Q: The target is a GNAT family protein from bacteria, and the binder is a 75-residue minibinder. Here are the two sequences.

Target: MYVNPALPAGLTIRTASPADFNALHAARDEVAREKLYLSMFQAPPLEQAIRFFQNSLDKNHPLKLLVRDNQEVLGWCEISGVHGDMRAHIGMLGTGLVAPMRDQGLGGALMQAAIDAAWARGFTRIQLSVRMDNLRAIRLYERLGFEREGVQRKGGLVDGVYHDLLTMALLREPLPAP

Starting binder: SLAELALDIAENSPPETALQKLDQLSADYIKAGDADDEDDDEVFYYFYLYYYEGGFNGDDAVDELKDILREIIDR

Predicted structure:
């Protein structure tokens, strides 16, 4: 069972509000440009990103932020619904931390907050993709209860180099039969 | 409609060119202030989700988006 560590002083995890969207966009752009963790190499245009973030809030999709002094956005975890009536129970998880916040146990706390919100809003399957060489992230996801489901061979291409992607999922416990 | 314009791009462009054109279409449509239709919201959502948040790569993302766009148009 995963146990959330206490947050360092000045850090909080909370749901995004529209006032956070510019800072959230900037944090995502910073992480994307590293070309190490996200499928995108830069954030989309600000106006498009804001529309997506607002849509997440309107649909009650989890959008949790790691913030410093209730102002500076240092990480995020989102769980967004996928297309298809028979897939309405599925959330797709995306997450990131700015470089100074990594490797301090903060990612797990951030993800657990989003996972709890996903269960509360009715998702029963959460899925993600991660590069096979990102062993630290894979271990964290396994500690949170994610299980491996498959490998998308050559699932990513970064500067002419192919990477395999691991697909993982977390399932909510079955509900009792009516 | 936005879905028809997006589908035309996706069907008639190589994947790397399609992504650039779809990005520009989205930006232009938002700037014009015409993006209040539920179908337009759905196009923006899935374009953002599959191209920017991941879960699909390159050709797979374009193929998935085409299927979604066809469903939206057929409503």
């Amino acid at each position: 069972m995963y146990v959330n560590p206490a947050l360092p002083a000045g850090l909080t995890i909370r749901t995004a509000s529209p006032a956070d969207f510019n800072a959230l966009h900037a944090a995502r752009d910073e992480v994307a440009r590293e070309k190490l963790y996200l499928s995108m190499f830069q954030a989309p245009p600000l106006e498009q990103a804001i529309r997506f973030f607002q849509n997440s809030l309107d649909k009650n999709h989890p959008l949790k932020l790691l913030v410093r002094d209730n102002q500076e956005v240092l990480g995020w975890c989102e769980i967004s619904g996928v297309h298809g009536d028979m897939r309405a129970h599925i959330g797709m998880l995306g997450t990131g931390l700015v470089a100074p916040m990594r490797d301090q146990g903060l990612g797990g706390a951030l993800m657990q907050a989003a996972i709890d919100a996903a269960w509360a809003r009715g998702f029963t399957r959460i899925q993600l993709s991660v590069r096979m060489d990102n062993l630290r992230a894979i271990r964290l996801y396994e500690r949170l209860g994610f299980e491996r489901e498959g490998v998308q061979r050559k699932g990513g291409l970064v500067d002419g180099v192919y990477h395999d992607l691991l697909t993982m999922a977390l399932l909510r416990e079955p509900l009792p039969a009516p | 409609s936005l879905a028809e314009l997006a589908l035309d791009i996706a069907e008639n462009s190589p994947p790397e060119t399609a992504l650039q054109k779809l990005d520009q279409l989205s930006a232009d449509y938002i700037k014009a202030g015409d993006a209040d239709d539920e179908d337009d919201d759905e196009v923006f959502y899935y374009f953002y989700l599959y191209y920017y948040e991941g879960g699909f790569n390159g050709d797979d993302a374009v193929d998935e988006l085409k299927d979604i766009l066809r469903e939206i148009i057929d409503r």

Everything said here about binding, structures included, is computed, and none of it has been measured. The starting binder is the first template, meaning the best design so far. Take S26Y/D41G/Y46N/Y48A. In the binder, Ser26 on helix 2 only grazes target Gln48. On helix 3, Asp41 forms a salt bridge with target Arg51, Tyr46 rests on Val82 and His83, and Tyr48 covers Pro44, Ala49 and Phe52. What happens?

A: This design is predicted to diminish binding, so the template stays. The model gives no dependable placement for the new side chains. A likely factor is that Gly41 has no charge to offer Arg51, but the four replacements can't be separated.

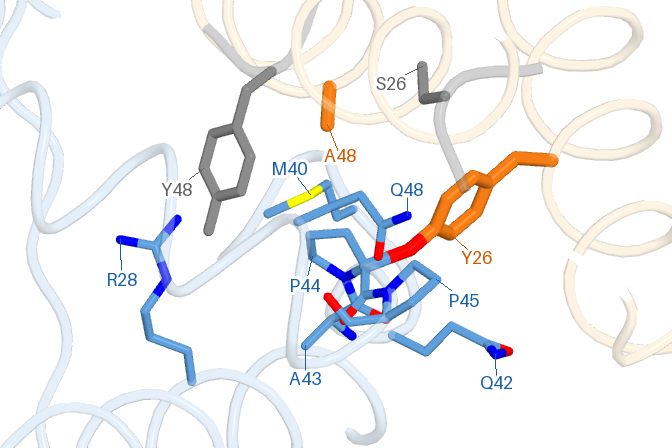
S26Y and Y48A near target Pro44, Pro45 and Gln48, with old side chains gray, new ones orange and target residues blue. Only one of the repeated predictions is pictured each time, with dashes for its possible hydrogen bonds; some don't hold up in repeat predictions, and the text doesn't count them.

Q: Next is a single replacement, Y50R. Binder Tyr50, on helix 3, lies against target Met92. Does arginine work there?

A: Binding is predicted to diminish, and the template is unchanged. Arg50 has no reliable modelled position. Perhaps a charged side chain is a poor exchange for an aromatic ring beside nonpolar Met92.

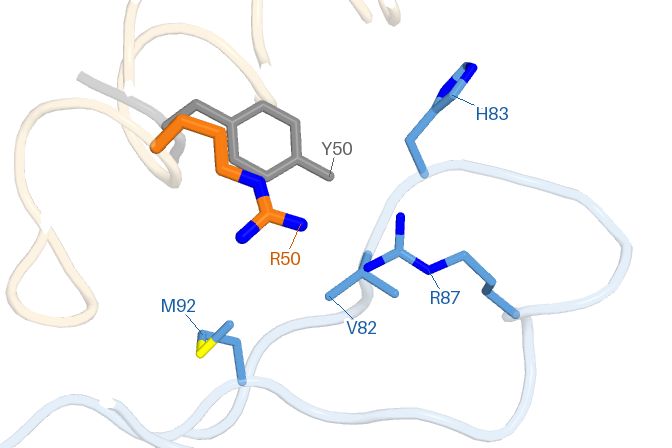
Y50R near target Val82, His83, Arg87 and Met92.

Q: Now S26I/A27S/F44I/Y45F. Ser26 barely meets Gln48, and Ala27 has no lasting contact. Phe44 lies on Arg51. Tyr45 covers Phe52, His61 and Gly81, and its side chain hydrogen-bonds to the backbone of Gly81.

A: The four together are predicted to boost binding, and this design becomes the template. Ile26 now rests on Gln48, Ser27 hydrogen-bonds to it, and Ile44 still covers Arg51. Phe45 gives up Gly81 but keeps Phe52 and His61 and adds Lys59. Elsewhere, Asp23 gains hydrogen bonds to Gln48, and Lys31 a salt bridge with Glu47. The fuller contact around Gln48 may help, though no single replacement can be credited.

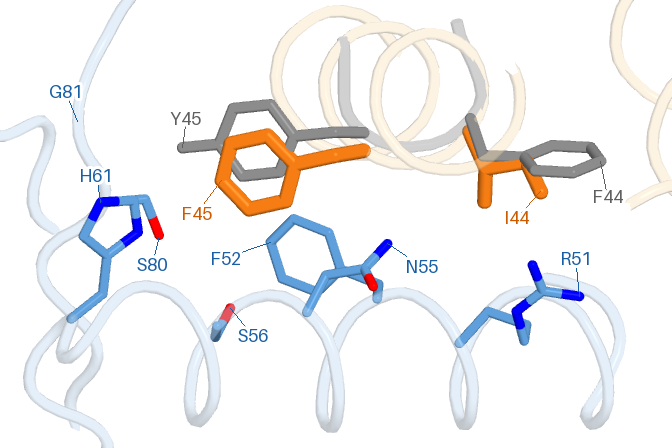
F44I and Y45F near target Arg51, Phe52, His61 and Gly81.

Q: Y52L comes alone. Tyr52, on helix 3, touches Met40 and Pro44, and its backbone hydrogen-bonds to Ser39. Is leucine enough?

A: It is predicted to diminish binding; the template holds. Leu52 keeps Met40 but loses Pro44 and Ser39, and contacts from Ile26 and Lys31 disappear too. Leucine, smaller and without a ring, probably covers less of this patch.

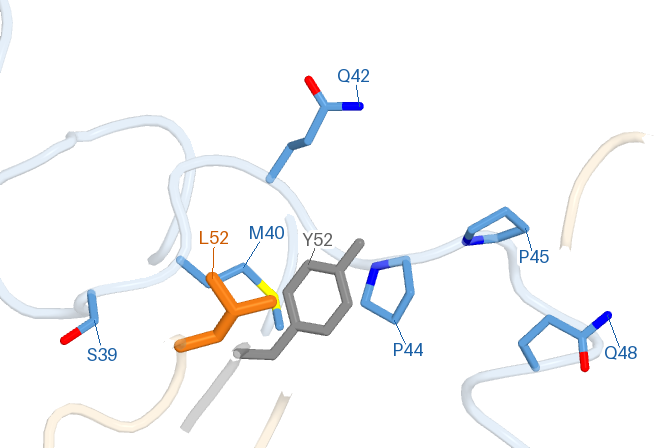
Y52L near target Ser39, Met40, Pro44 and Gln48.

Q: Consider D23K/F45R/Y48W/E53I. Asp23 hydrogen-bonds to Gln48 through both backbone and side chain. Phe45 covers Phe52, Lys59 and His61, while Tyr48 covers Pro44, Gln48, Ala49 and Phe52. Glu53 pairs with Arg28 but sits close to Glu78, a like charge.

A: Together they are predicted to diminish binding, leaving the template in place. Lys23 keeps only the backbone bond. Arg45 finds hydrogen bonds to Asn55 and the Gly81 backbone but loses Lys59 and His61, and Trp48 loses Ala49. Ile53 touches Phe52 and Glu78. One plausible cost is that Arg28 is left without its charge partner.

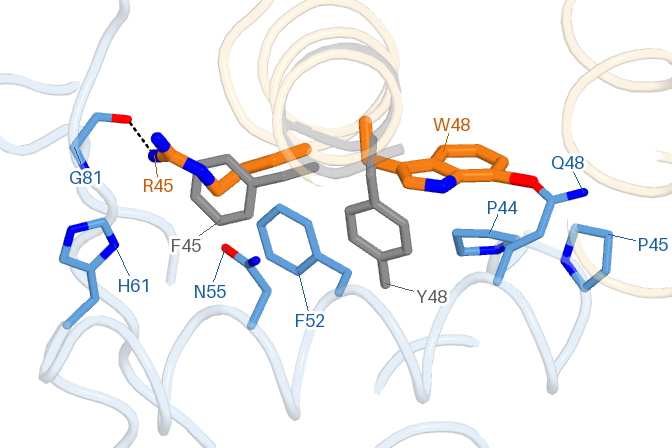
F45R and Y48W near target Pro44, Phe52, Asn55 and His61.

Q: What about S27Q alone? Ser27, on helix 2, hydrogen-bonds to Gln48.

A: Predicted binding is essentially unchanged, and the template is kept. Gln27 turns to Pro45 instead. Asp23 and Ile26 lose their contacts with Gln48, while Ile30 gains one with Arg51. These shifts may roughly cancel.

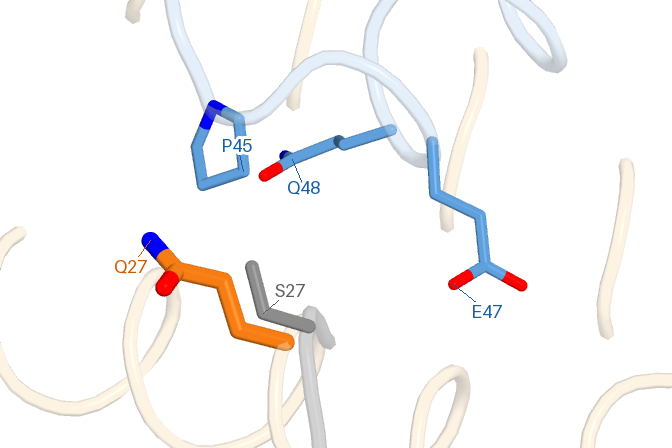
S27Q near target Pro45, Glu47 and Gln48.

Q: Then D23A/L49Q/Y50A/I68M. Asp23 holds Gln48 as before. Leu49 nestles against Phe52, Ser80 and Met92, the Tyr50 side chain hydrogen-bonds to the His83 backbone, and Ile68 on helix 4 covers His83.

A: The group is predicted to diminish binding, so the template remains. Ala23 retains only its backbone bond, Ala50 reaches nothing steadily, and Met68 still covers His83. Gln49 bonds to the backbone of Ser80 and Gly81 but leaves Phe52 and Met92, a mostly nonpolar setting that a polar side chain may suit poorly.

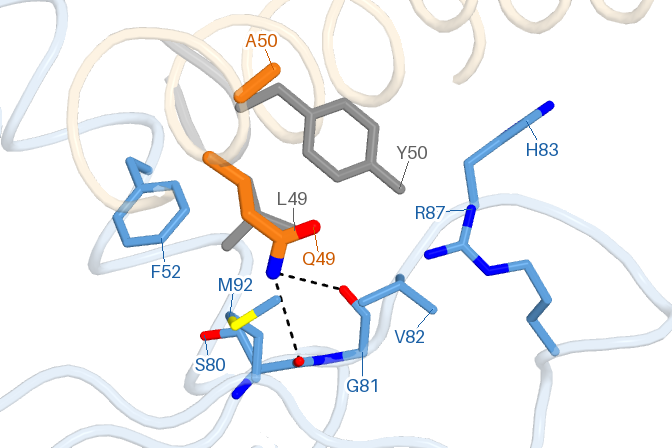
L49Q and Y50A near target Phe52, Gly81, His83 and Met92.

Q: Position 49 again, this time by itself: L49N, with Leu49 still against Phe52, Ser80 and Met92.

A: This one replacement is predicted to diminish binding strongly, and the template doesn't change. No trustworthy pose emerges, so new contacts can't be read. The likely problem is a short polar side chain facing nonpolar Phe52 and Met92.

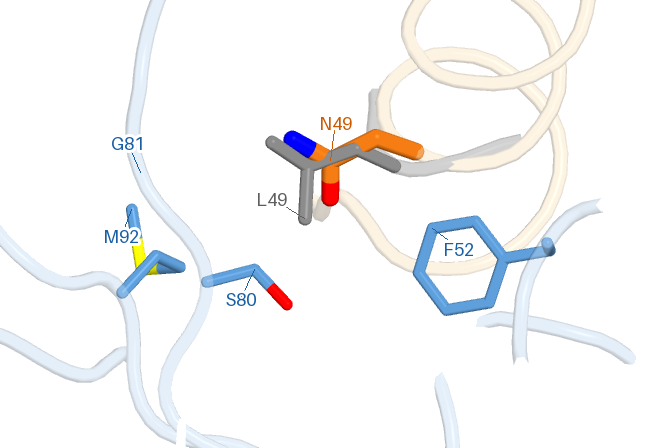
L49N near target Phe52, Ser80, Gly81 and Met92.

Q: D41A removes a charge. Asp41 has its salt bridge with Arg51, touches Asn55 and hydrogen-bonds to it through its backbone. How much does that matter?

A: Enough that binding is predicted to diminish, and the template survives. Ala41 only skims Asn55, and the Lys31 salt bridge with Glu47 is lost as well. Alanine can't pair with positive Arg51, which probably accounts for part of the loss.

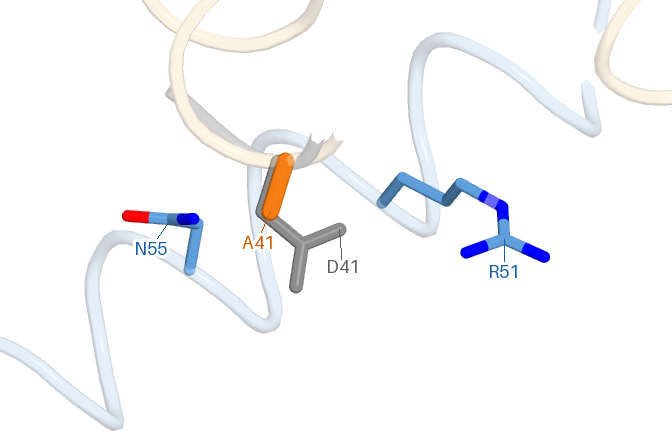
D41A near target Arg51 and Asn55.

Q: Now I30D/L49Y/E71A/I73V. Ile30 covers Glu47 and Gln48, Leu49 sits as before, Glu71 hydrogen-bonds to His83, and Ile73 has no steady contact.

A: A large loss: the design is predicted to diminish binding strongly, and the template stands. There is no dependable pose to inspect. Asp30 might place a negative charge near Glu47, but the bundle doesn't show which replacement does the damage.

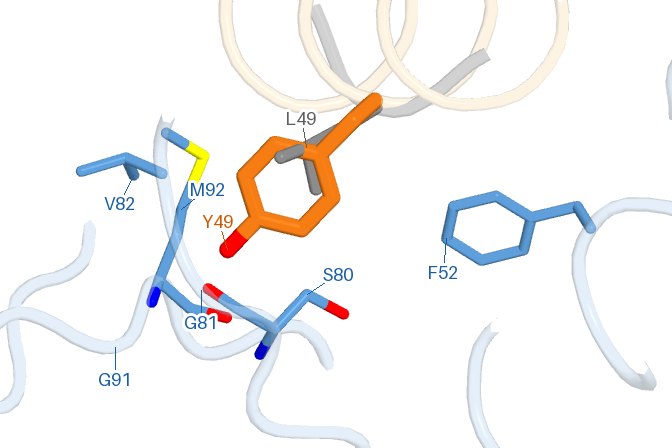
L49Y, laid onto the earlier design's pose, near target Phe52, Val82 and Met92.

Q: F56L is a loop replacement. Phe56 just brushes Met92. Does trimming it matter?

A: Hardly: predicted binding stays about level, and the template is retained. Leu56 has no steady contact, while the Glu53 backbone picks up a hydrogen bond to Ser39. Phe56 had little contact to lose, which fits the result.

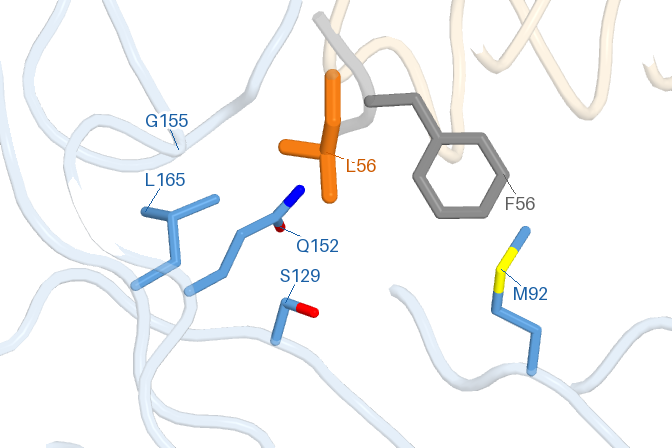
F56L near target Met92, Ser129 and Gln152.

Q: Next, I44D/F47N/G55Y/E64W. Ile44 covers Arg51, Phe47 and Gly55 lightly touch Gln48 and Ser39 respectively, and Glu64 on helix 4 forms a salt bridge with Arg87.

A: Together they are predicted to diminish binding strongly; the template is untouched. Their positions can't be modelled with confidence. Trp64 can't replace the negative charge opposite Arg87, a possible contributor among four.

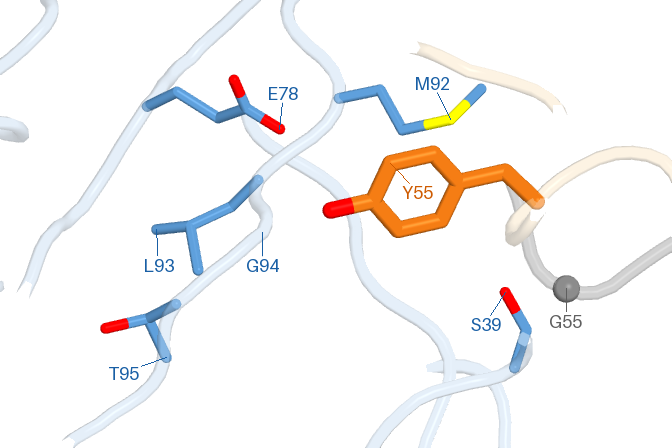
G55Y, laid onto the earlier design's pose, near target Ser39, Glu78 and Met92.

Q: Y48F takes only the hydroxyl off Tyr48, which covers Pro44, Gln48, Ala49 and Phe52. Is that noticeable?

A: Very: it is predicted to boost binding strongly, and it becomes the template. Phe48 touches the same four residues. Around it, Ile30 gains Arg51, Tyr52 gains Pro45 and Phe56 gains Val82, while Tyr50 loses its bond to the His83 backbone. These modest shifts don't explain so large a gain.

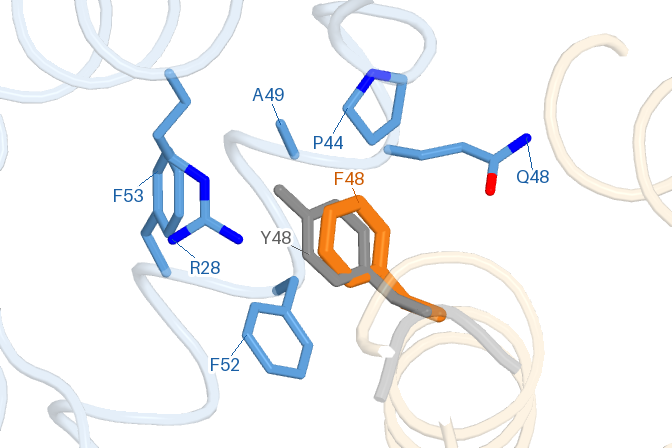
Y48F near target Pro44, Gln48, Ala49 and Phe52.

Q: D23S returns to helix 2, where Asp23 hydrogen-bonds to Gln48 through backbone and side chain.

A: Serine is predicted to boost binding further, and this design is the new template. Ser23 keeps both bonds. Tyr50 regains the His83 backbone, and Tyr52 gains hydrogen bonds to Ser39 and Gln48 but loses Pro45. Perhaps it helps to keep the polar contact while shedding a negative charge, since Glu47 adjoins Gln48.

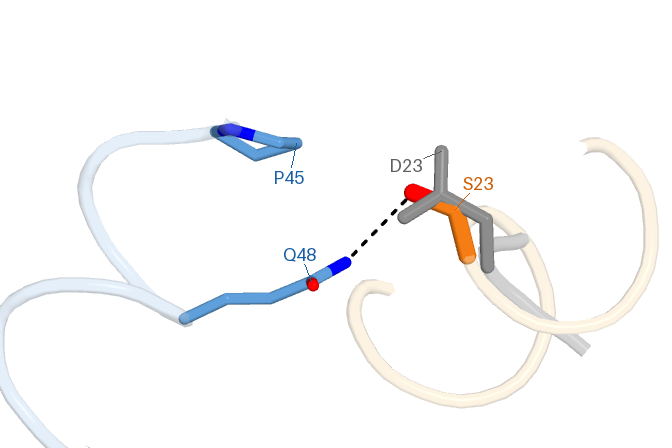
D23S near target Pro45 and Gln48.

Q: Y29R/F48Y/G58Y/E71D puts tyrosine back at 48. Phe48 covers Pro44, Gln48, Ala49 and Phe52, Glu71 hydrogen-bonds to His83 and lies against it, and Tyr29 and Gly58 have no steady contact.

A: The set is predicted to boost binding, and it becomes the template. Tyr48 covers the same four residues, and Asp71 keeps the hydrogen bond. Arg29 and Tyr58 still reach nothing steadily, so the contacts leave the gain unexplained.

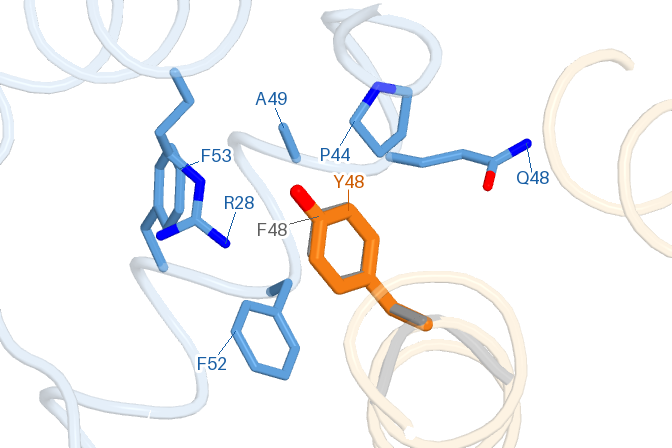
F48Y near target Pro44, Gln48, Ala49 and Phe52.

Q: And I44V/F47A/E53I/I68V? Ile44 covers Arg51, Phe47 skims Gln48, Glu53 pairs with Arg28 near Glu78, and Ile68 covers His83.

A: Binding is predicted to diminish strongly, and the template is kept. Val44 merely grazes Gln48 and Arg51, Ala47 touches nothing steadily, and Val68 still covers His83. Ile53 meets Phe52 and Glu78 but can't pair with Arg28, a likely cost. The Glu42 salt bridge with Lys59 also goes.

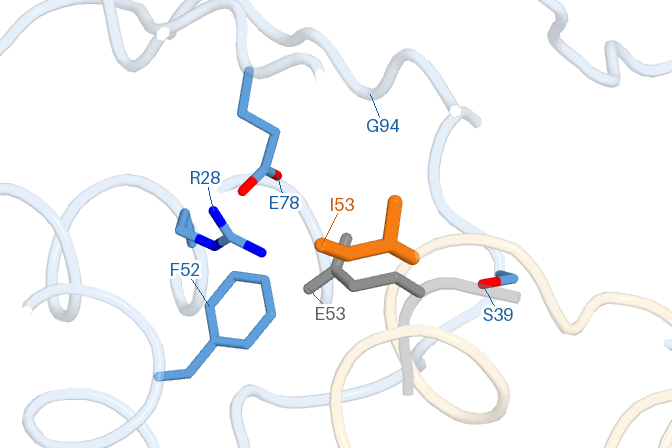
E53I near target Arg28, Phe52 and Glu78.

Q: Which design is best overall?

A: The one carrying Y29R/F48Y/G58Y/E71D, predicted to bind far better than the starting binder.

Best design: SLAELALDIAENSPPETALQKLSQLISDRIKAGDADDEDDDEVIFYFYLYYYEGGFNYDDAVDELKDILRDIIDR

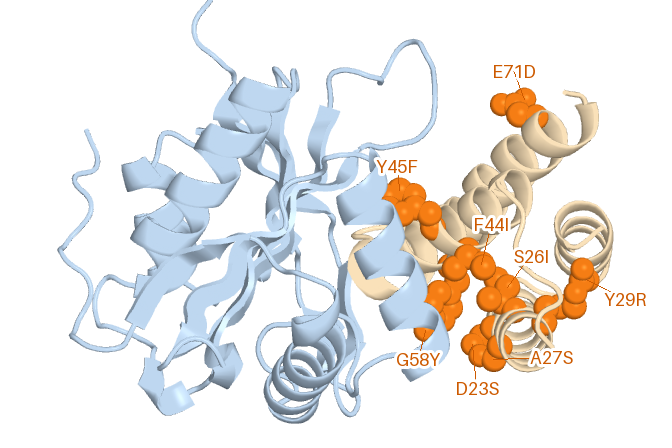
The whole final complex, with the target pale blue, the binder pale orange and the side chains that differ from the start as orange spheres.

Q: So what does this target want from a binder?

A: The predictions favor a helix 3 that is nonpolar and aromatic in the middle, with charges placed around it. Leucine at 49 is the clearest need: asparagine alone costs a great deal, and glutamine and tyrosine appear only in losing groups. Tyrosine is favored at 50 over arginine and at 52 over leucine. Position 48 accepts tyrosine or phenylalanine against Pro44 and Phe52; alanine and tryptophan there came only in weaker bundles.

Asp41 is favored opposite Arg51. Glu53 opposite Arg28 and Glu64 opposite Arg87 look worth keeping, though their replacements were never tested alone. On helix 2, a small polar serine at 23 suits Gln48, while position 27 tolerates serine or glutamine. Isoleucine at 26 and 44 and phenylalanine at 45 arrived together in a gain, so their separate worth is open.

What the predictions advise against is polar side chains at 49, loss of the charge facing Arg51, and shrinking the aromatic at 52.